# Editing a nanobody against a thioredoxin family protein

The target is a thioredoxin family protein from a Flavobacteriaceae bacterium.

Target sequence: MARFGDLIDIEVPVLLEFYIEQDEISNTMYPVLKDVANALGKKAKVIKIDLEKNNKLAEALRIKGAPTLMIYKRGEMKWRQSGDEDANSLIDRLKDFCEN

Starting nanobody: QVQLVESGGGLVQAGGSLRLSCAASGAVSSLSAMTWFRQAPGKEREFVAAVGLNSGYSTYLPSVKGRFTISRDNAKNTVYLQMSSLKPEDTAVYYCGGVERSGWSYKEKYKYWGQGTQVTVSS

Predicted structure:
């Protein structure tokens, strides 16, 4: 897997979901992220990161549980939220960063 | 602090229906999800259904998919489990669980539980 820094230091906004495999609440995000990716296409990137396979990163980012959502652009965190979110809200947030 | 109270359990014949309710009170805005689990005598607690409180999407135990529906009424801070086509193997105590948005370890998923409601399905 590419280094975390390489994933988030790109010109389009990056939506990250930190998830736990077979977690019932993380699983509610799958259709949400599909809708976001379909709506924004190449204007944003959607990446899922397995928390249990990335323990050191989770500790460094102080992630307490799953799902945890983050938006990065050019290596800078622009927003984060613990818990799930709906697609329209995420699309709206990502659009704020697509042109900058 | 969140309190969860289940209701709606009872005795029903196979093929019948029940609707369980889970009323949430207290700091309900701190929840990210609500779930149903069940526990039959001598068995471990088993996941049944969950709903993401922001996403609105639900997930189900495969054996109940198509028979059970989880839903919610935001105005009442209440989550429902509509159970239909009930089978004797659905007999269990049903528990409502709550997942707090923050302040918990990612290995500790469910912080709040109700007292449980008994569902008994006779053949």
């Amino acid at each position: 897997m590419a280094r975390f820094g390489d994933l988030i230091d790109i010109e389009v906004p990056v939506l990250l979901e930190f998830y736990i495999e077979q977690d019932e609440i993380s699983n509610t995000m799958y259709p949400v992220l599909k809708d976001v990716a379909n709506a924004l296409g190449k204007k944003a990137k959607v990446i899922k990161i397995d928390l249990e396979k990335n323990n050191k990163l989770a500790e460094a980012l102080r992630i307490k549980g799953a799902p945890t959502l983050m938006i990065y652009k050019r290596g800078e965190m622009k927003w984060r939220q613990s818990g799930d979110e709906d697609a329209n809200s995420l699309i709206d947030r990502l659009k704020d960063f697509c042109e900058n | 602090q969140v309190q969860l109270v289940e209701s709606g359990g009872g005795l029903v014949q196979a093929g019948g229906s029940l609707r369980l309710s889970c009323a949430a009170s207290g700091a309900v805005s701190s929840l990210s999800a609500m779930t149903w689990f069940r526990q039959a005598p001598g068995k471990e607690r088993e996941f049944v259904a969950a709903v993401g409180l922001n996403s609105g999407y639900s997930t189900y135990l495969p054996s109940v998919k198509g028979r059970f529906t989880i839903s919610r009424d935001n105005a009442k801070n209440t989550v429902y489990l509509q159970m239909s086509s009930l089978k004797p193997e659905d007999t269990a105590v049903y528990y409502c669980g709550g997942v707090e948005r923050s302040g918990w370890s990612y290995k500790e998923k469910y912080k709040y539980w109700g007292q449980g409601t008994q569902v008994t399905v006779s053949s």

The site combines a helical face, including target Glu24, Ile25, Thr28 and Val32, with strand residue Ser82 and loops around Lys64 and Asp84. All structures and binding effects described here are computed, not measured. Numbering runs sequentially along each chain, not by an antibody scheme. Every edit is made in the binder, and each design is built on and compared with the running best.

1. N54Q lengthens a CDR2 asparagine that hydrogen-bonds to target Asp84 through both backbone and side chain. Predicted affinity is essentially unchanged, and the start remains the running best. Gln54 keeps the backbone bond and adds packing on target Glu85, perhaps offsetting the lost side-chain bonds.

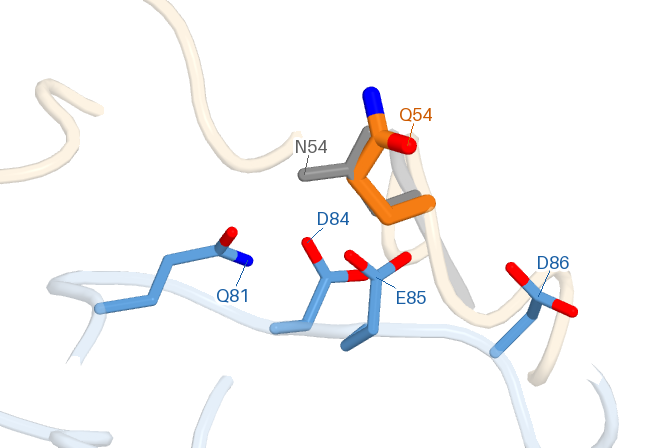
N54Q near target Asp84 and Glu85, with the old side chain gray, the new one orange and the target blue. Throughout, dashed lines are the polar contacts of just the one model drawn; only those that persist from model to model count as bonds in the text.

2. Y57R replaces a CDR2 ring lying against target Thr28, Pro31 and Val32. The design scores below the running best. It has no reliable pose, but a flexible, charged side chain plausibly suits this largely nonpolar patch less well.

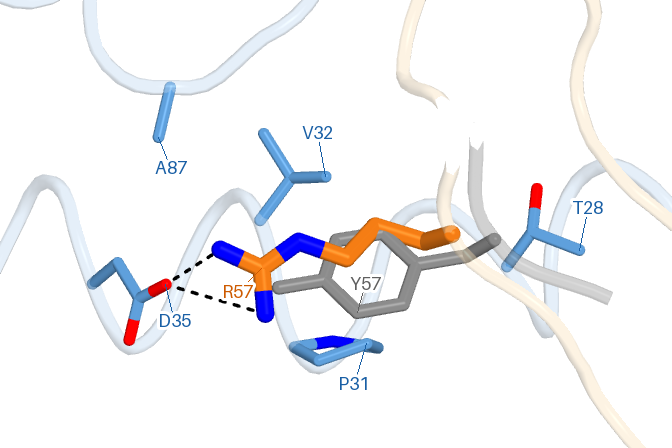
Y57R beside target Thr28, Pro31 and Val32.

3. T59I changes a CDR2 threonine that bonds to the backbone of target Glu24 and touches Asn27 and Thr28. Predicted affinity decreases. The binder cannot be placed with confidence, so the missing hydroxyl is only a possible cause.

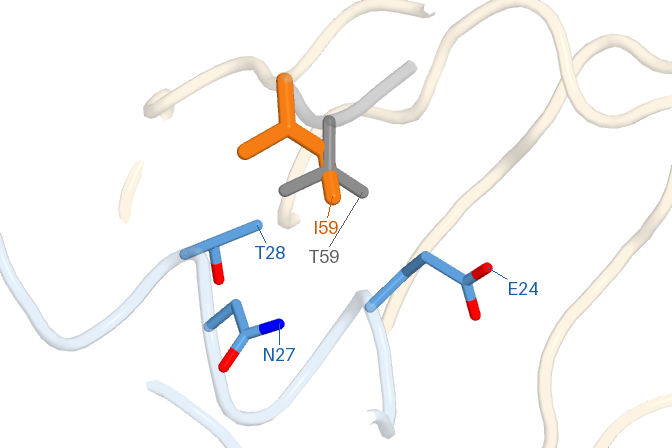
T59I beside target Glu24, Asn27 and Thr28.

4. N54Q+S55N alters two CDR2 neighbours that both hydrogen-bond to target Asp84. The pair comes out ahead in the prediction and is carried forward. Asn55 holds target Asp84 while also bonding to Thr28 and touching Val32, and binder Ser32 gains bonds to Asp84. Since N54Q alone is neutral, this bridge from loop to helix is the likely benefit.

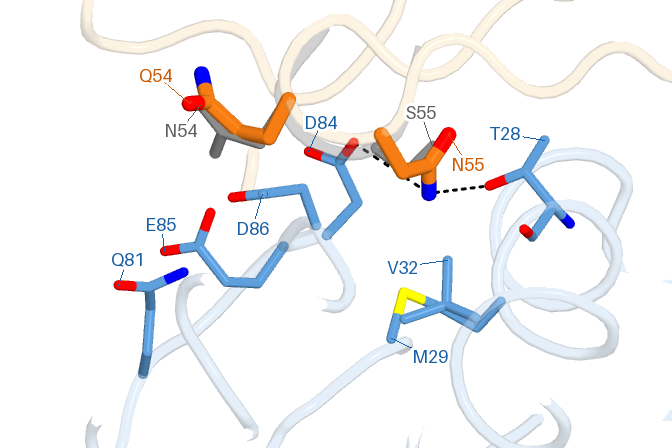
N54Q+S55N among target Thr28, Val32, Asp84 and Glu85.

5. G103V+W104Y edits CDR3, where Gly103 pairs backbones with target Lys64, and Trp104 bonds to the backbone of target Ile63 amid Leu51, Ala58, Lys64 and Gly65. The modelled interaction gets weaker. Both replacements merely graze the target. Valine may restrict the loop, or tyrosine may fill the space less well.

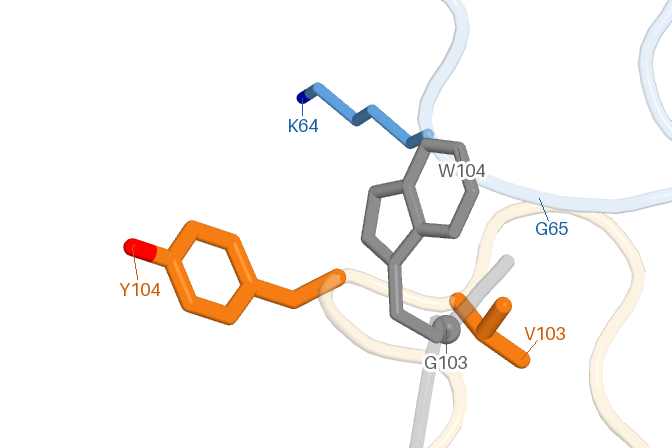
G103V+W104Y near target Lys64 and Gly65, with the old binder overlaid on the new pose.

6. T59F+K109R replaces Thr59, which contacts target Glu24 and Asn27, and CDR3 Lys109, which forms a salt bridge with target Asp23 and bonds to the Ala66 backbone. This scores far below the running best. Arg109 preserves both interactions, whereas Phe59 only rests against target Glu24, so suspicion falls on position 59.

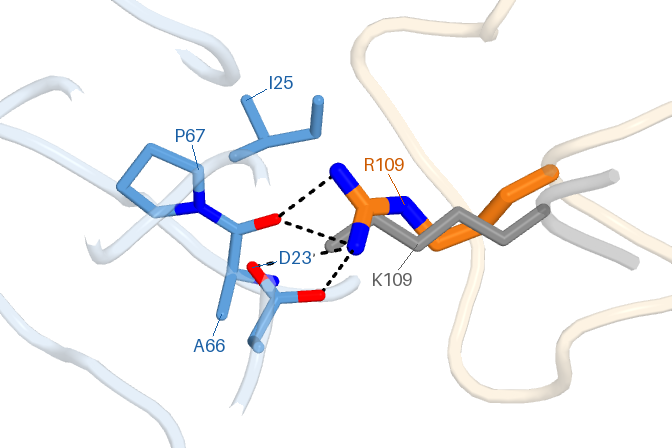
K109R beside target Asp23 and Ala66.

7. G52D replaces a CDR2 glycine that lightly brushes target Thr28 and Asp84. Predicted affinity decreases sharply. Asp52 sits near target Asp84, the pose shifts, and binder Ser32 loses its bonds to that residue. Repulsion between the two carboxylates is the likely cause.

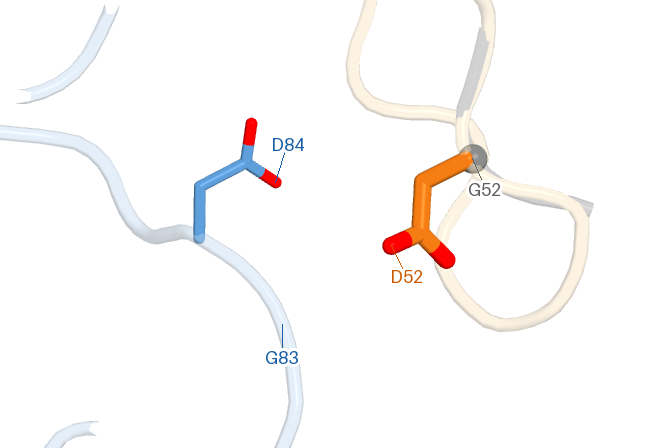
G52D near target Gly83 and Asp84, with the old binder overlaid on the new pose.

8. G52A+Y110N changes the same glycine and a CDR3 tyrosine that hydrogen-bonds to target Glu24. The design comes out behind in the prediction. Ala52 meets target Thr28 and Asp84, but binder Ser32 and Asn55 lose hydrogen bonds, and Asn110 finds no lasting partner. Either edit could be responsible.

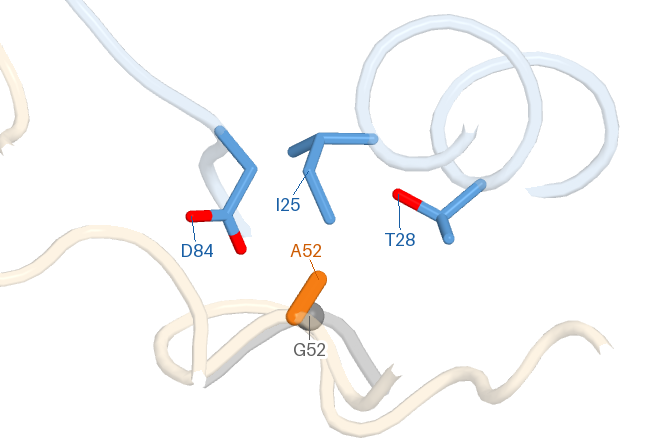
G52A beside target Ile25, Thr28 and Asp84.

9. Q54Y+N55R+T59H+G103W enlarges four residues that between them hydrogen-bond to target Asp84, Thr28, Glu24 and Lys64. The modelled interaction gets much weaker. No dependable pose emerges; crowding is plausible, but no single edit can be blamed.

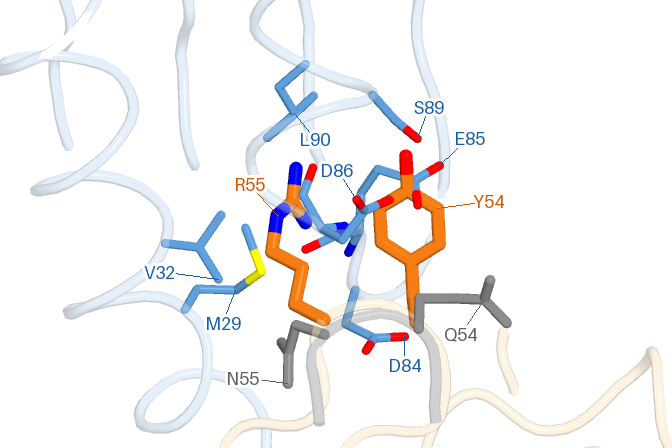
Q54Y+N55R overlaid on the earlier pose, near target Val32, Asp84 and Glu85.

10. R101L replaces a CDR3 arginine that bonds to the backbone of target Ser82 and touches Gly83. The edit is predicted to boost binding and is kept. Leu101 rests on target Ser82, while binder Ala50 and Lys109 gain contacts with target Glu24. Several hydrogen bonds disappear, so the contacts do not clearly explain the gain.

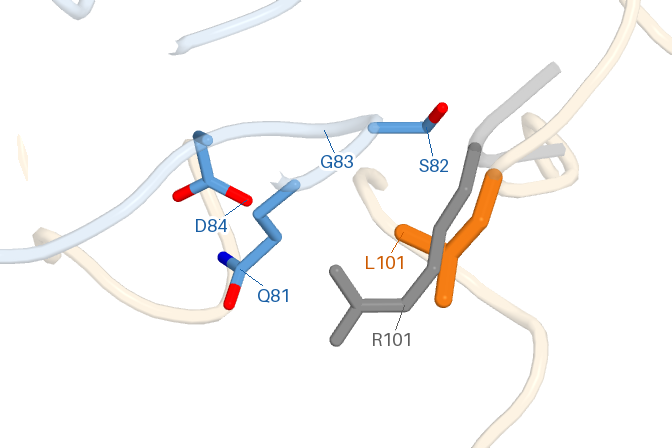
R101L beside target Gln81, Ser82 and Gly83.

11. S32V+N55S changes CDR1 Ser32, now only skimming target Asp84, and Asn55, which links target Thr28 and Asp84. Predicted affinity decreases greatly, and the pose is uncertain. Losing the bridge would fit design 4, though the new valine may contribute.

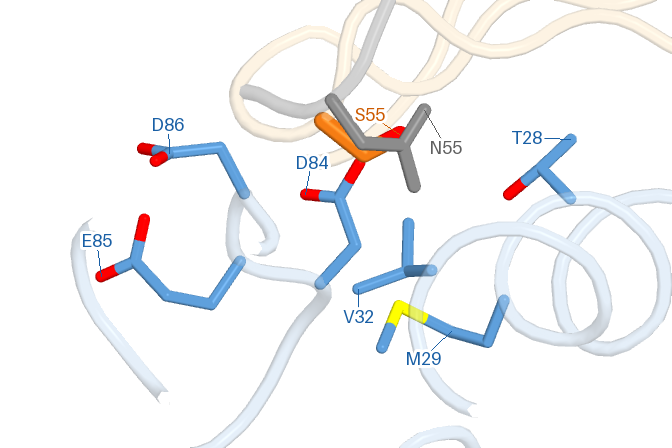
N55S among target Thr28, Val32 and Asp84.

12. S32W+Y57L changes that serine and Tyr57, which covers target Thr28, Pro31 and Val32 and now bonds to Asp35. The pair comes out far behind in the prediction. Trp32 reaches target Ser82, but Leu57 loses target Val32 and Asp35. Shorter reach at 57 or added bulk at 32 could explain it.

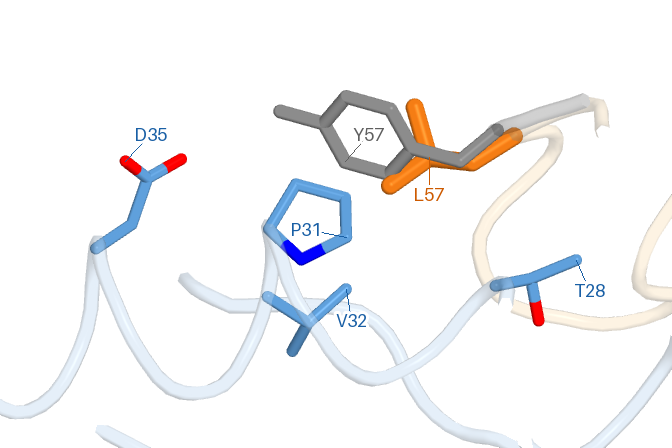
Y57L beside target Pro31, Val32 and Asp35.

13. L53N+Y57T replaces the same tyrosine and CDR2 Leu53, whose backbone bonds to target Asp84. The edits are predicted to diminish binding. Asn53 keeps that bond, while Thr57 loses target Val32 and Asp35, again suggesting that the tyrosine matters.

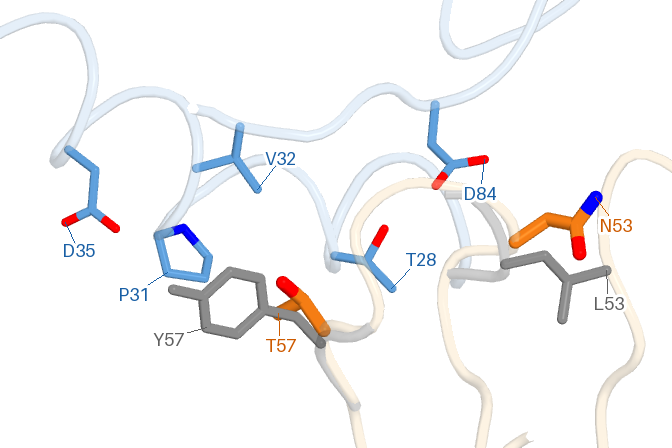
L53N+Y57T near target Val32, Asp35 and Asp84.

14. T59Y+Y106S changes Thr59, in contact with target Glu24, Asn27 and Thr28, and CDR3 Tyr106, which has no persistent partner. The design scores level with the running best and is not kept. Ser106 stays unengaged, and Tyr59 lies against target Glu24 and Asn27, perhaps trading a hydrogen bond for packing. Ring size alone therefore seems unlikely to explain design 6.

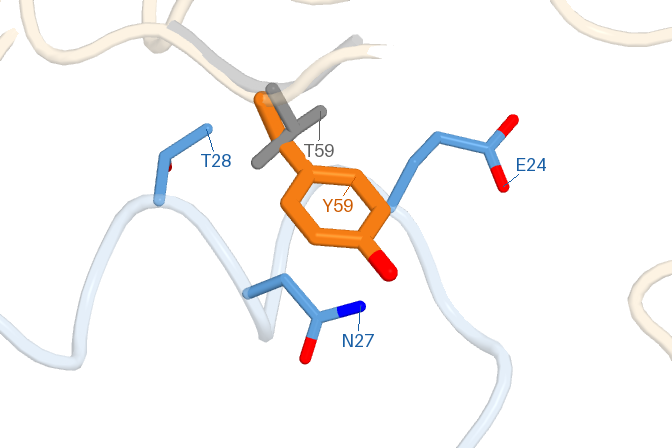
T59Y beside target Glu24, Asn27 and Thr28.

15. A33G+S58A+L101R+K109R spans all three CDRs. Ala33 touches target Ile25, Ser58 has no stable contact, Leu101 meets target Ser82, and Lys109 pairs with target Asp23 and Glu24. The modelled interaction gets stronger, and all four edits are kept. Arg101 regains its bond to the target Ser82 backbone, and Arg109 engages target Asp23 and the Ala66 backbone. Binder Thr59 bonds to target Glu24 in place of binder Tyr110. The arginines may help, but neither is isolated, and design 10 favored leucine at 101.

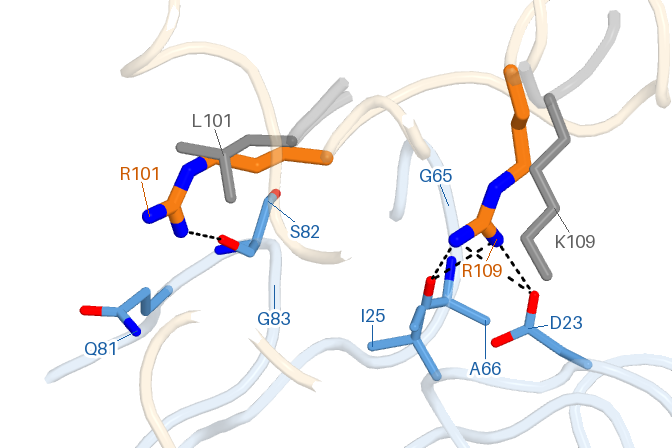
L101R+K109R near target Asp23, Ala66 and Ser82.

16. S32Q+G52P changes Ser32, now against target Gly83, and Gly52, which skims target Ile25, Thr28 and Asp84. The result scores far below the running best. Gln32 reaches target Ile25 and Ala66, and Pro52 presses on target Thr28 and Asp84. Binder Leu53 loses its backbone bond to target Asp84, suggesting that proline distorts CDR2, although glutamine may share the blame.

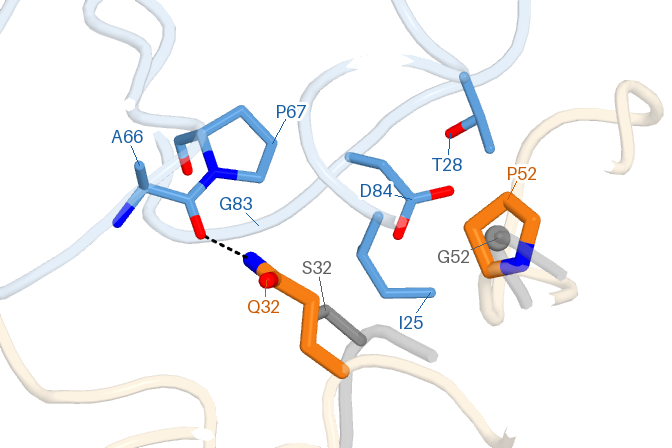
S32Q+G52P among target Ile25, Thr28, Ala66 and Asp84.

17. T59I+S102D changes Thr59, which bonds to target Glu24 and touches Asn27, and CDR3 Ser102, which grazes target Lys64. Predicted affinity increases, and both edits are kept. Asp102 lies against target Lys64 and bonds to Ser82, Ile59 still touches target Asn27, and binder Tyr110 recovers its bond to target Glu24. An acid beside lysine plausibly helps, particularly as T59I alone scores lower in design 3, though in a different background.

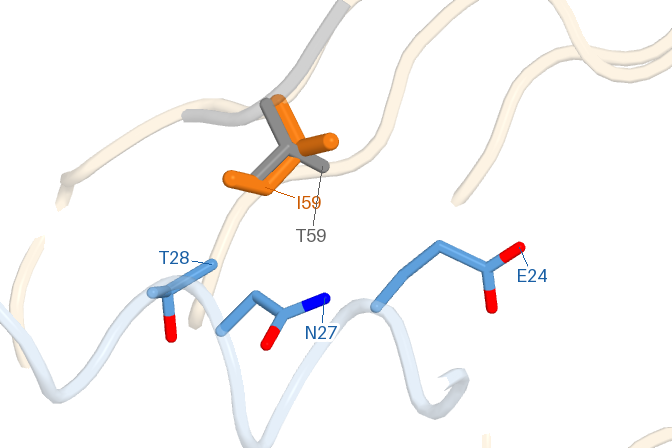
T59I beside target Glu24, Asn27 and Thr28.

Design 17 is the overall best. It carries A33G+N54Q+S55N+S58A+T59I+S102D+K109R, scores far above the start and has a confidently predicted interface.

Final sequence: QVQLVESGGGLVQAGGSLRLSCAASGAVSSLSGMTWFRQAPGKEREFVAAVGLQNGYAIYLPSVKGRFTISRDNAKNTVYLQMSSLKPEDTAVYYCGGVERDGWSYKERYKYWGQGTQVTVSS

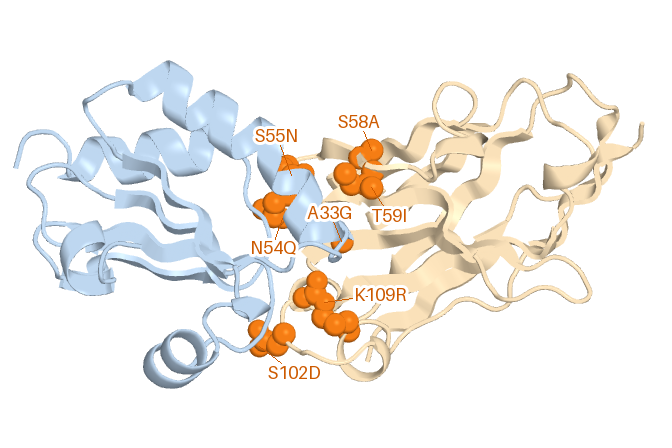
The final complex, with the target pale blue, the binder pale orange and side chains that differ from the start as orange spheres.

The predictions favor a binder that surrounds target Asp84 with hydrogen bonds from the backbone of positions 53 to 55, with asparagine at 55 reaching across to target Thr28. They also favor tyrosine at 57, whose ring covers target Pro31 and Val32 while it bonds to Asp35. Position 59 depends on context and shows no simple preference.

In CDR3, the favored arrangement sets Gly103 and Trp104 against the target's Lys64 loop, possibly helped by aspartate at 102. A positive side chain at 109 pairs with target Asp23, and binder Tyr110 bonds to target Glu24. Either arginine or leucine can serve at 101.

The predictions argue most directly against an acid at binder position 52 and against arginine at 57. Every other design that enlarges binder Ser32, Gly52 or Gly103, or replaces Tyr57, also scores lower, though always with other edits present.